Q: The target is holo-[acyl-carrier-protein] synthase from Lentisphaerota, possibly just one domain of it: MILGMGTDIVEISRIRKILKKNSYEFLSKVFTRKELRESQAKKNSAEYLAGRWAVKEAVSKALGCGIGSDCSWKDINTANDAKGAPKTSLSGTALKTSRKKHAGKIHVSISHEKDFAIATVILEK

The starting design is a 74-residue minibinder: GSSSESSEYDFDENEEEYELAYKEYFRFMKKLGKQSKEGRKIAEKNMKKVEEIFRKVLGDEKFNKMLKRVEKEQ

Predicted complex (target, then binder):
């Protein structure tokens, strides 16, 4: 049973600009330590982080609340599994919100081209 | 929207909500695909992956019925 769906598109150049202008302090407010660590191993860290940003926005839309008190940036962690597929896990208030909706599984799709990353999140009971 | 009378045993209390979400997603992807070559490429890639998820969760028959309704509205 599908309980919710969210999609977001992120312009990679916006993330690149943030990486140039912003300190670790800003990045650490949005991204988890794991996401930041994985991004450092990538040739195109802006593309990688744009995908993770899009996932966070898509999760918040799928939950129906947006990023805020019911779904914080760092409550959402996305990591690649052994096959390279993205897997998203929730913690904190985002996890509480997902449990109120009776969500059991989170399906994530991340796609990118040169200038854009798009993420779609599907919540299953 | 119009509902199918074909299966009273396939009640899914969330179907109206996720079908609406898929309609909005489908419309967004088609619009993105018309804007540029890059938009078309990313929309096609994402839609293929999303369709795979929907088919895995709903099954092909239920997804195909939903897709027919979504496409009819376009």
């Amino acid at each position: 049973m599908i309980l919710g769906m969210g999609t977001d598109i992120v312009e990679i150049s916006r993330i690149r600009k943030i990486l140039k202008k912003n300190s670790y302090e800003f990045l650490s407010k949005v991204f988890t330590r794991k996401e930041l660590r994985e991004s450092q191993a990538k040739k195109n860290s802006a593309e990688y982080l744009a995908g993770r940003w899009a996932v966070k926005e898509a999760v918040s839309k799928a939950l129906g609340c947006g990023i805020g008190s019911d779904c914080s940036w760092k409550d959402i962690n996305t990591a690649n599994d052994a096959k390279g597929a993205p897997k998203t896990s929730l913690s904190g208030t985002a996890l509480k919100t997902s449990r109120k909706k009776h969500a059991g599984k989170i399906h994530v799709s991340i796609s990118h081209e040169k200038d854009f990353a798009i993420a779609t999140v599907i919540l299953e009971k | 929207g119009s509902s199918s009378e074909s299966s009273e045993y396939d009640f899914d209390e969330n179907e109206e909500e996720y079908e609406l979400a898929y309609k909005e997603y489908f419309r967004f992807m088609k619009k993105l695909g018309k804007q540029s070559k890059e938009g078309r490429k990313i929309a096609e890639k994402n839609m293929k992956k999303v369709e795979e998820i929907f088919r895995k969760v709903l099954g092909d028959e239920k997804f195909n019925k939903m897709l027919k309704r979504v496409e009819k509205e376009q």

How does it sit on the target?

A: Every structure and binding outcome here is a computed prediction, not a measurement. The binder lays two helices across the target's strands and neighbouring loops. Helix 1 covers target Met1, Ile2, Met5, Thr7 and Ile9. Helix 2 runs from the target's loop at Asp115, over its polar Ser109, Ser111 and Thr120, to a hydrophobic patch of target Ile2, Met5 and Ile122.

Q: Each mutant is made from the running best binder and compared with it, beginning with this design. If we introduce Phe54 to Ser, should we expect improvement?

A: No, expect a large decline. Phe54, on helix 2, rests against target Ile2, Met5 and Ile122, while serine only grazes the isoleucines. A small polar group probably leaves this greasy patch poorly covered.

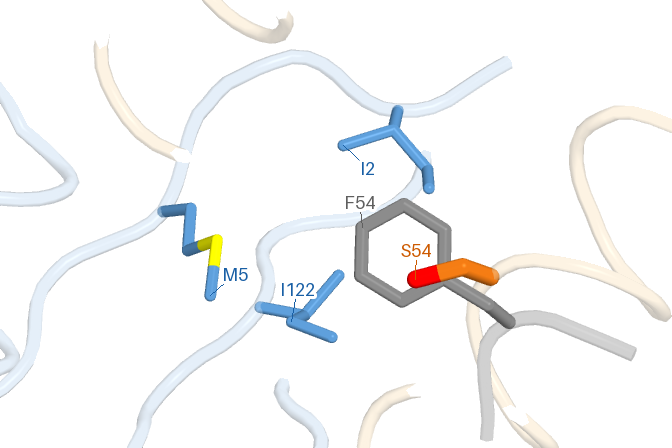
Phe54 to Ser beside target Ile2, Met5 and Ile122, with the old side chain gray, the new one orange and target residues blue. Only one of the repeated predictions is pictured each time, with dashes for its possible hydrogen bonds; the discussion ignores those that don't recur across predictions.

Q: Would the Phe54 to Tyr mutant lose grip on the target?

A: Yes, its predicted grip loosens sharply. Tyrosine meets the same target residues, but binder Asn14 leaves target Met1, and binder Glu38 loses its hydrogen bond to the target's Asp115 backbone. The added hydroxyl may be costly to bury among hydrophobic side chains.

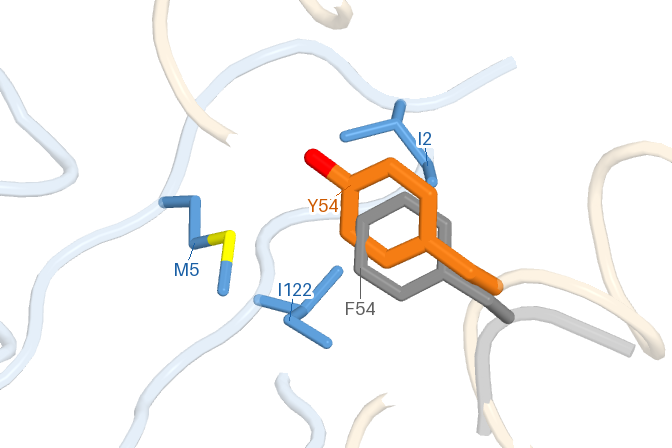
Phe54 to Tyr, with target Ile2, Met5 and Ile122.

Q: Is Val57 to Glu worth pursuing for binding?

A: No, it is predicted to bind far worse. Val57, on helix 2, touches target Ile2, His107 and Glu124. Glutamate retains only Glu124, so it likely trades hydrophobic contact for repulsion between negative charges.

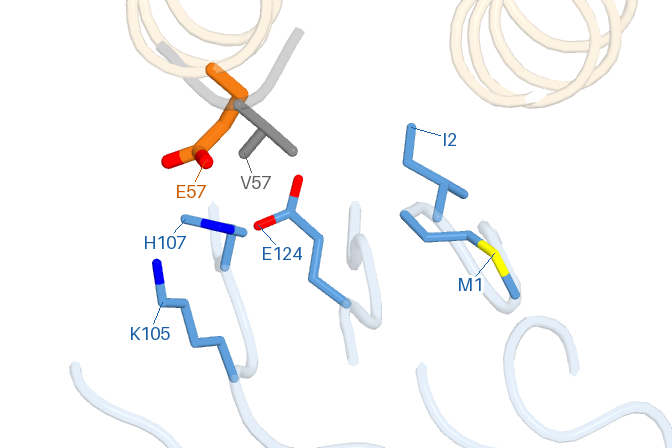
Val57 to Glu, with target Ile2, His107 and Glu124.

Q: Tell me if Ile53 to Phe compromises binding.

A: Yes, predicted binding is badly compromised. Ile53, on helix 2, fits against target His107 and Ile122. The ring may be too bulky there, but the mutant cannot be placed reliably on the target, so its contacts are unknown.

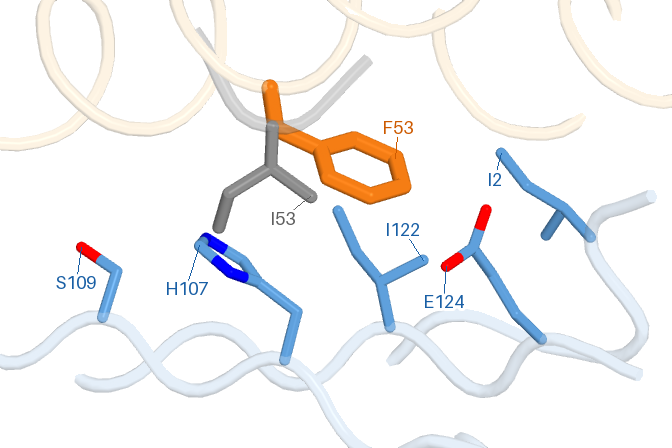
Ile53 to Phe, with target His107 and Ile122.

Q: Should we expect Leu58 to Phe to improve the binder?

A: No, expect a steep decline. Both side chains reach target Ile2 from helix 2. Elsewhere, binder Tyr22 leaves target Met5 and binder Tyr25 meets target Thr120, small shifts that do not explain so large a loss.

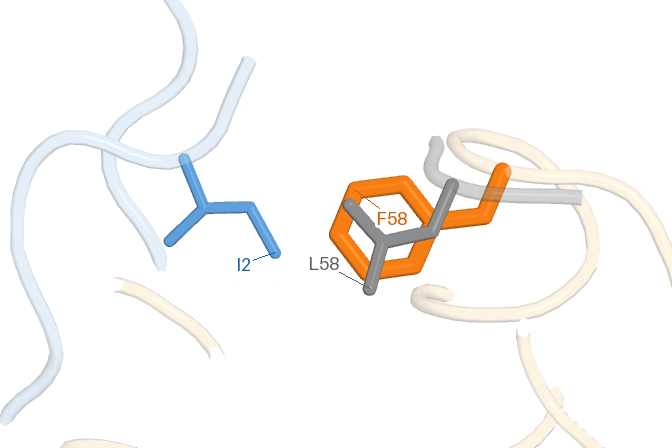
Leu58 to Phe, with target Ile2.

Q: Would Val57 to Phe loosen the binder's grip?

A: Yes, the modelled grip loosens. The ring keeps target Ile2 and Glu124 but gives up His107, and neighbouring binder Leu58 comes off Ile2. With glutamate also unfavorable, this spot seems to suit a compact hydrophobic residue.

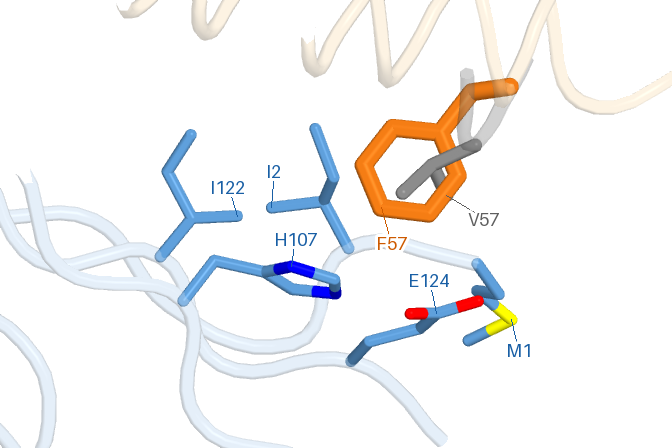
Val57 to Phe, with target Ile2, His107 and Glu124.

Q: Is the Glu38 to Arg mutant worth pursuing?

A: No, it is expected to bind worse. Glu38, on helix 2, hydrogen-bonds to the backbone of target Asp115 and Phe116, despite sharing the aspartate's charge. Arginine gains a salt bridge to Asp115 but loses those bonds and approaches the target's positive Lys114. Binder Lys45 also loses its salt bridge to target Glu113. Those costs apparently outweigh the new pairing.

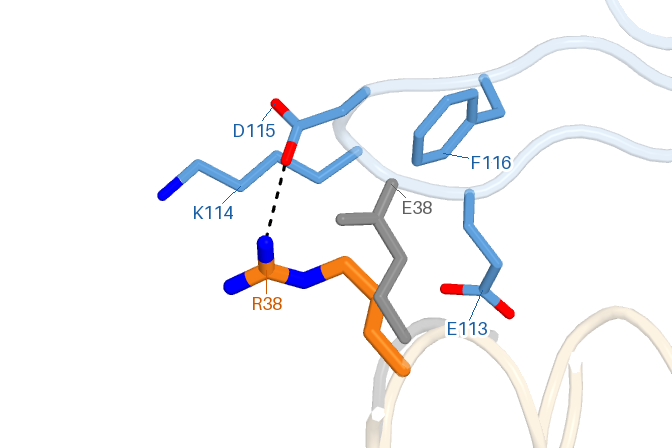
Glu38 to Arg, with target Glu113, Lys114, Asp115 and Phe116.

Q: Tell me whether Asn14 to Leu compromises binding.

A: Yes, computed binding suffers greatly. Either residue touches target Met1 from helix 1. Binder Tyr22 slips off target Met5 and binder Glu38 off target Asp115, but the contacts give no clear cause.

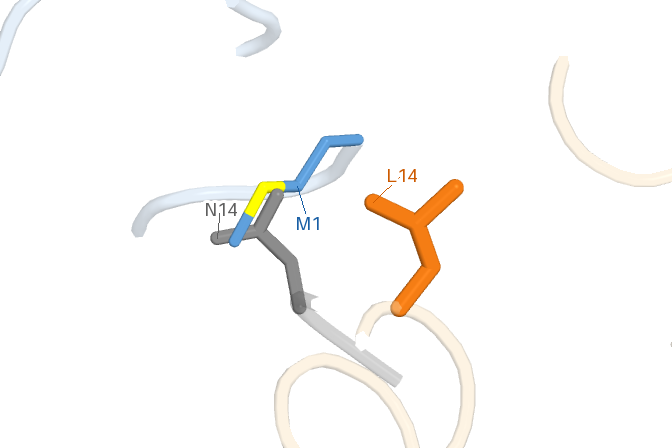
Asn14 to Leu near target Met1, with the old binder laid onto the new pose.

Q: If we introduce Lys56 to Ser, should the binder improve?

A: Yes, improvement is expected, and this mutant replaces the starting design as the running best. Neither residue at this helix 2 position keeps steady contact with the target, so the effect is presumably indirect. Binder Asn14 gains a hydrogen bond to the target's Ile2 backbone, which may contribute. Binder Tyr25 gains target Thr120 and binder Tyr22 loses target Met5, but that also happens in poorer mutants.

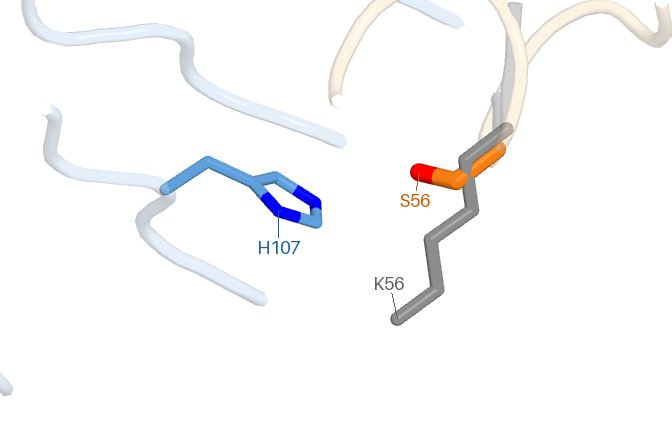
Lys56 to Ser, with target His107.

Q: With Ser56 in place, would Asn46 to Glu cost the binder its grip?

A: No, its predicted grip tightens, and the running best now carries both edits. Asn46, on helix 2, already hydrogen-bonds to target Ser109, Ser111 and Thr120. Glutamate keeps those bonds, lies against the serines and reaches the Thr120 backbone, while binder Lys49 gains a bond to Ser111. The longer side chain probably sets its carboxylate well among these hydroxyls.

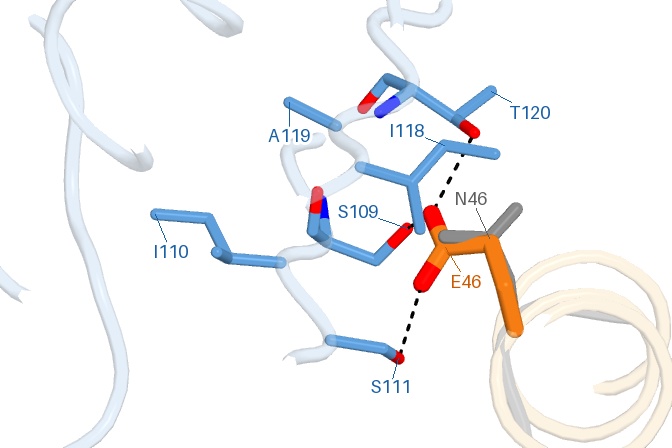
Asn46 to Glu, with target Ser109, Ser111 and Thr120.

Q: Is Phe11 to Asp worth pursuing?

A: Not for binding, which is predicted to stay about the same. Phe11, on helix 1, only brushes target Met1, and aspartate makes no lasting contact, so there seems little to lose. The edit is not kept.

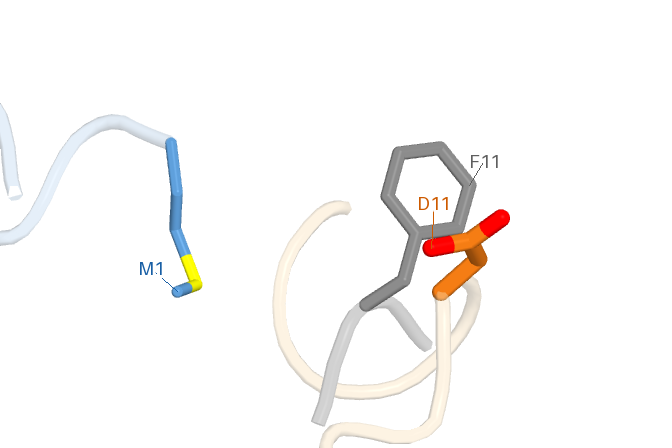
Phe11 to Asp, with target Met1.

Q: Tell me if Lys49 to His compromises binding.

A: No, modelled binding is intact, though no better, so lysine stays. From helix 2, Lys49 hydrogen-bonds to target Ser111 and the Ile110 backbone. Histidine bonds to target Ser109 and Ser111, apparently an even exchange.

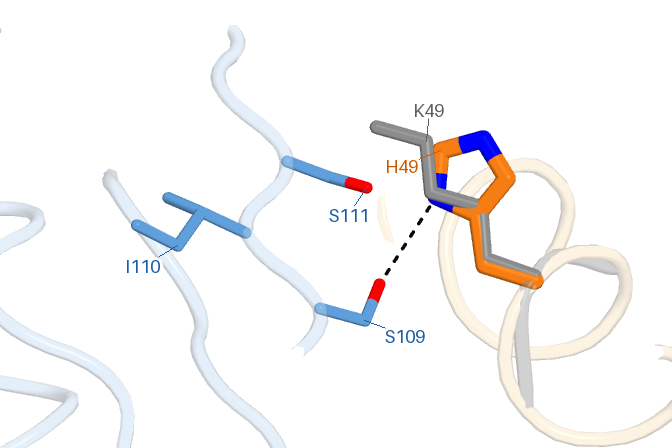
Lys49 to His, with target Ser109, Ile110 and Ser111.

Q: Should we expect improvement from Glu46 to Leu?

A: No, expect a large drop. Leucine still lies against target Ser109, Ser111 and Ile118, but its side chain cannot hydrogen-bond. It probably covers the target's hydroxyls without giving them a partner.

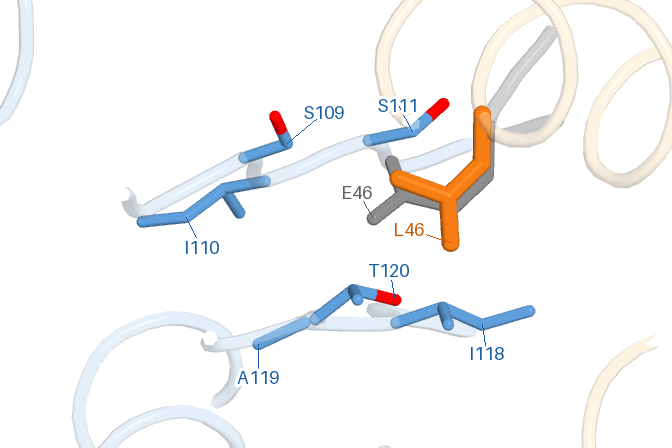
Glu46 to Leu, with target Ser109, Ser111, Ile118 and Thr120.

Q: Would the Glu46 to Ile mutant lose grip?

A: Yes, its predicted grip loosens, though less than with leucine. Isoleucine also forfeits glutamate's hydrogen bonds. It adds contact with target Ile110, which might soften the loss.

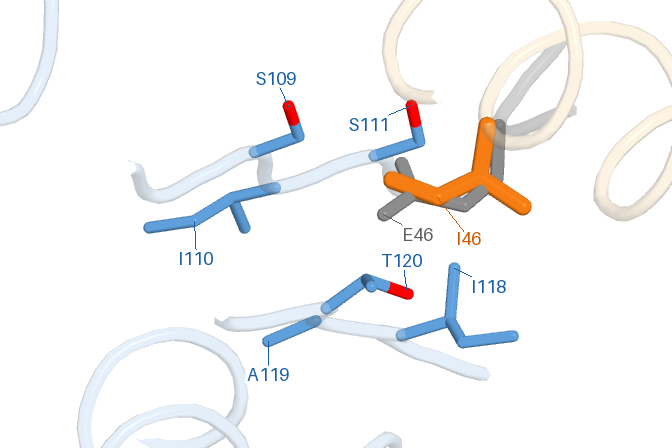
Glu46 to Ile, with target Ser109, Ile110, Ser111 and Ile118.

Q: Is Tyr25 to Ile worth pursuing for binding?

A: No, computed binding is worse. Tyr25, on helix 1, spans target Met5 and Thr7, whereas isoleucine meets target Met5 and Ile122. Binder Tyr18 gains hydrogen bonds, but binder Phe54 loses target Met5 and binder Val57 loses target Ile2. The aromatic ring may help seat both helices.

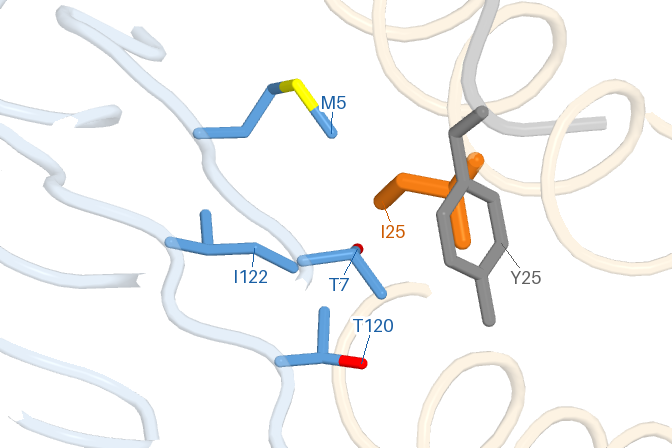
Tyr25 to Ile, with target Met5, Thr7 and Ile122.

Q: Does Glu46 to His compromise binding?

A: No, predicted binding is about the same, and glutamate stays. Histidine loses the hydrogen bond to target Ser109 but still bonds to target Ser111 and Thr120 and adds contact with target Ala119. This suggests that reach and hydrogen bonding matter more here than negative charge.

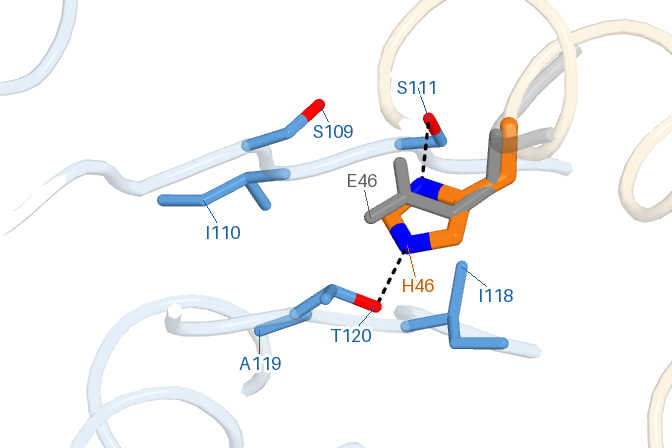
Glu46 to His, with target Ser109, Ser111, Ala119 and Thr120.

Q: If we introduce Ile42 to Leu, should we expect a gain?

A: No, expect no meaningful change, so isoleucine remains. Ile42, on helix 2, nestles against target Ser111 through Glu113 and Phe116 through Ile118. Leucine gives up Phe116 and Ala117 but reaches target Ile9, so similar hydrophobic bulk seems to serve equally well.

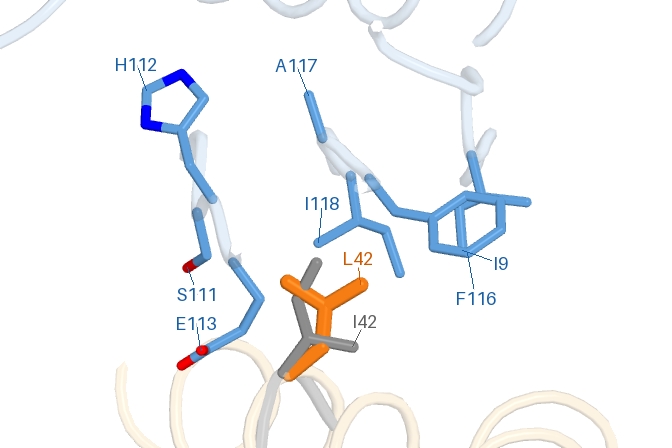
Ile42 to Leu, with target Ile9, Phe116, Ala117 and Ile118.

Q: Would Glu46 to Gly weaken the grip?

A: Yes, the modelled grip weakens greatly. With no side chain, glycine loses all steady contact with target Ser109, Ser111, Ile118 and Thr120. Its flexibility may also destabilize the helix.

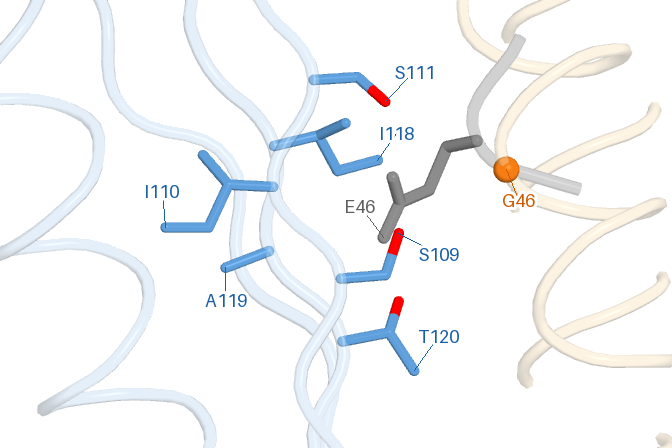
Glu46 to Gly, with target Ser109, Ser111, Ile118 and Thr120.

Q: Which design is best overall?

A: The one carrying Lys56 to Ser and Asn46 to Glu. It is predicted to bind far better than the start, and its interface is modelled with confidence.

Its sequence is: GSSSESSEYDFDENEEEYELAYKEYFRFMKKLGKQSKEGRKIAEKEMKKVEEIFRSVLGDEKFNKMLKRVEKEQ

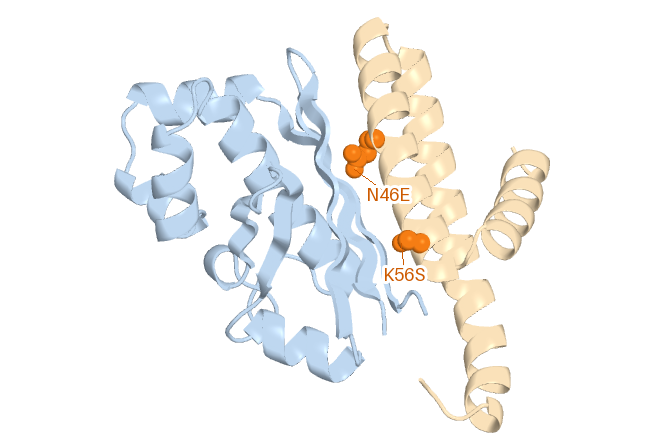
The whole final complex, with the target pale blue, the binder pale orange, and binder Glu46 and Ser56 as orange spheres.

Q: What does this target want from a binder?

A: The predictions favor a helix 2 that matches the target's polar and hydrophobic stretches in turn. Over target Ser109, Ser111 and Thr120, binder position 46 does best with a hydrogen-bonding side chain of enough reach, glutamate or histidine, and worse with leucine, isoleucine or glycine. Nearby, binder position 49 accepts lysine or histidine, and 42 accepts isoleucine or leucine. At the target's loop, binder Glu38 and its backbone hydrogen bonds are favored over arginine.

Around target Ile2, Met5 and Ile122, the predictions favor keeping binder Ile53, Phe54, Val57 and Leu58, avoiding polar groups at 54 and 57 and aromatic bulk at 53, 57 and 58. On helix 1, they prefer Tyr25 to isoleucine and Asn14 to leucine, while position 11 tolerates aspartate. They also favor serine over lysine at binder position 56, although it makes no steady contact with the target.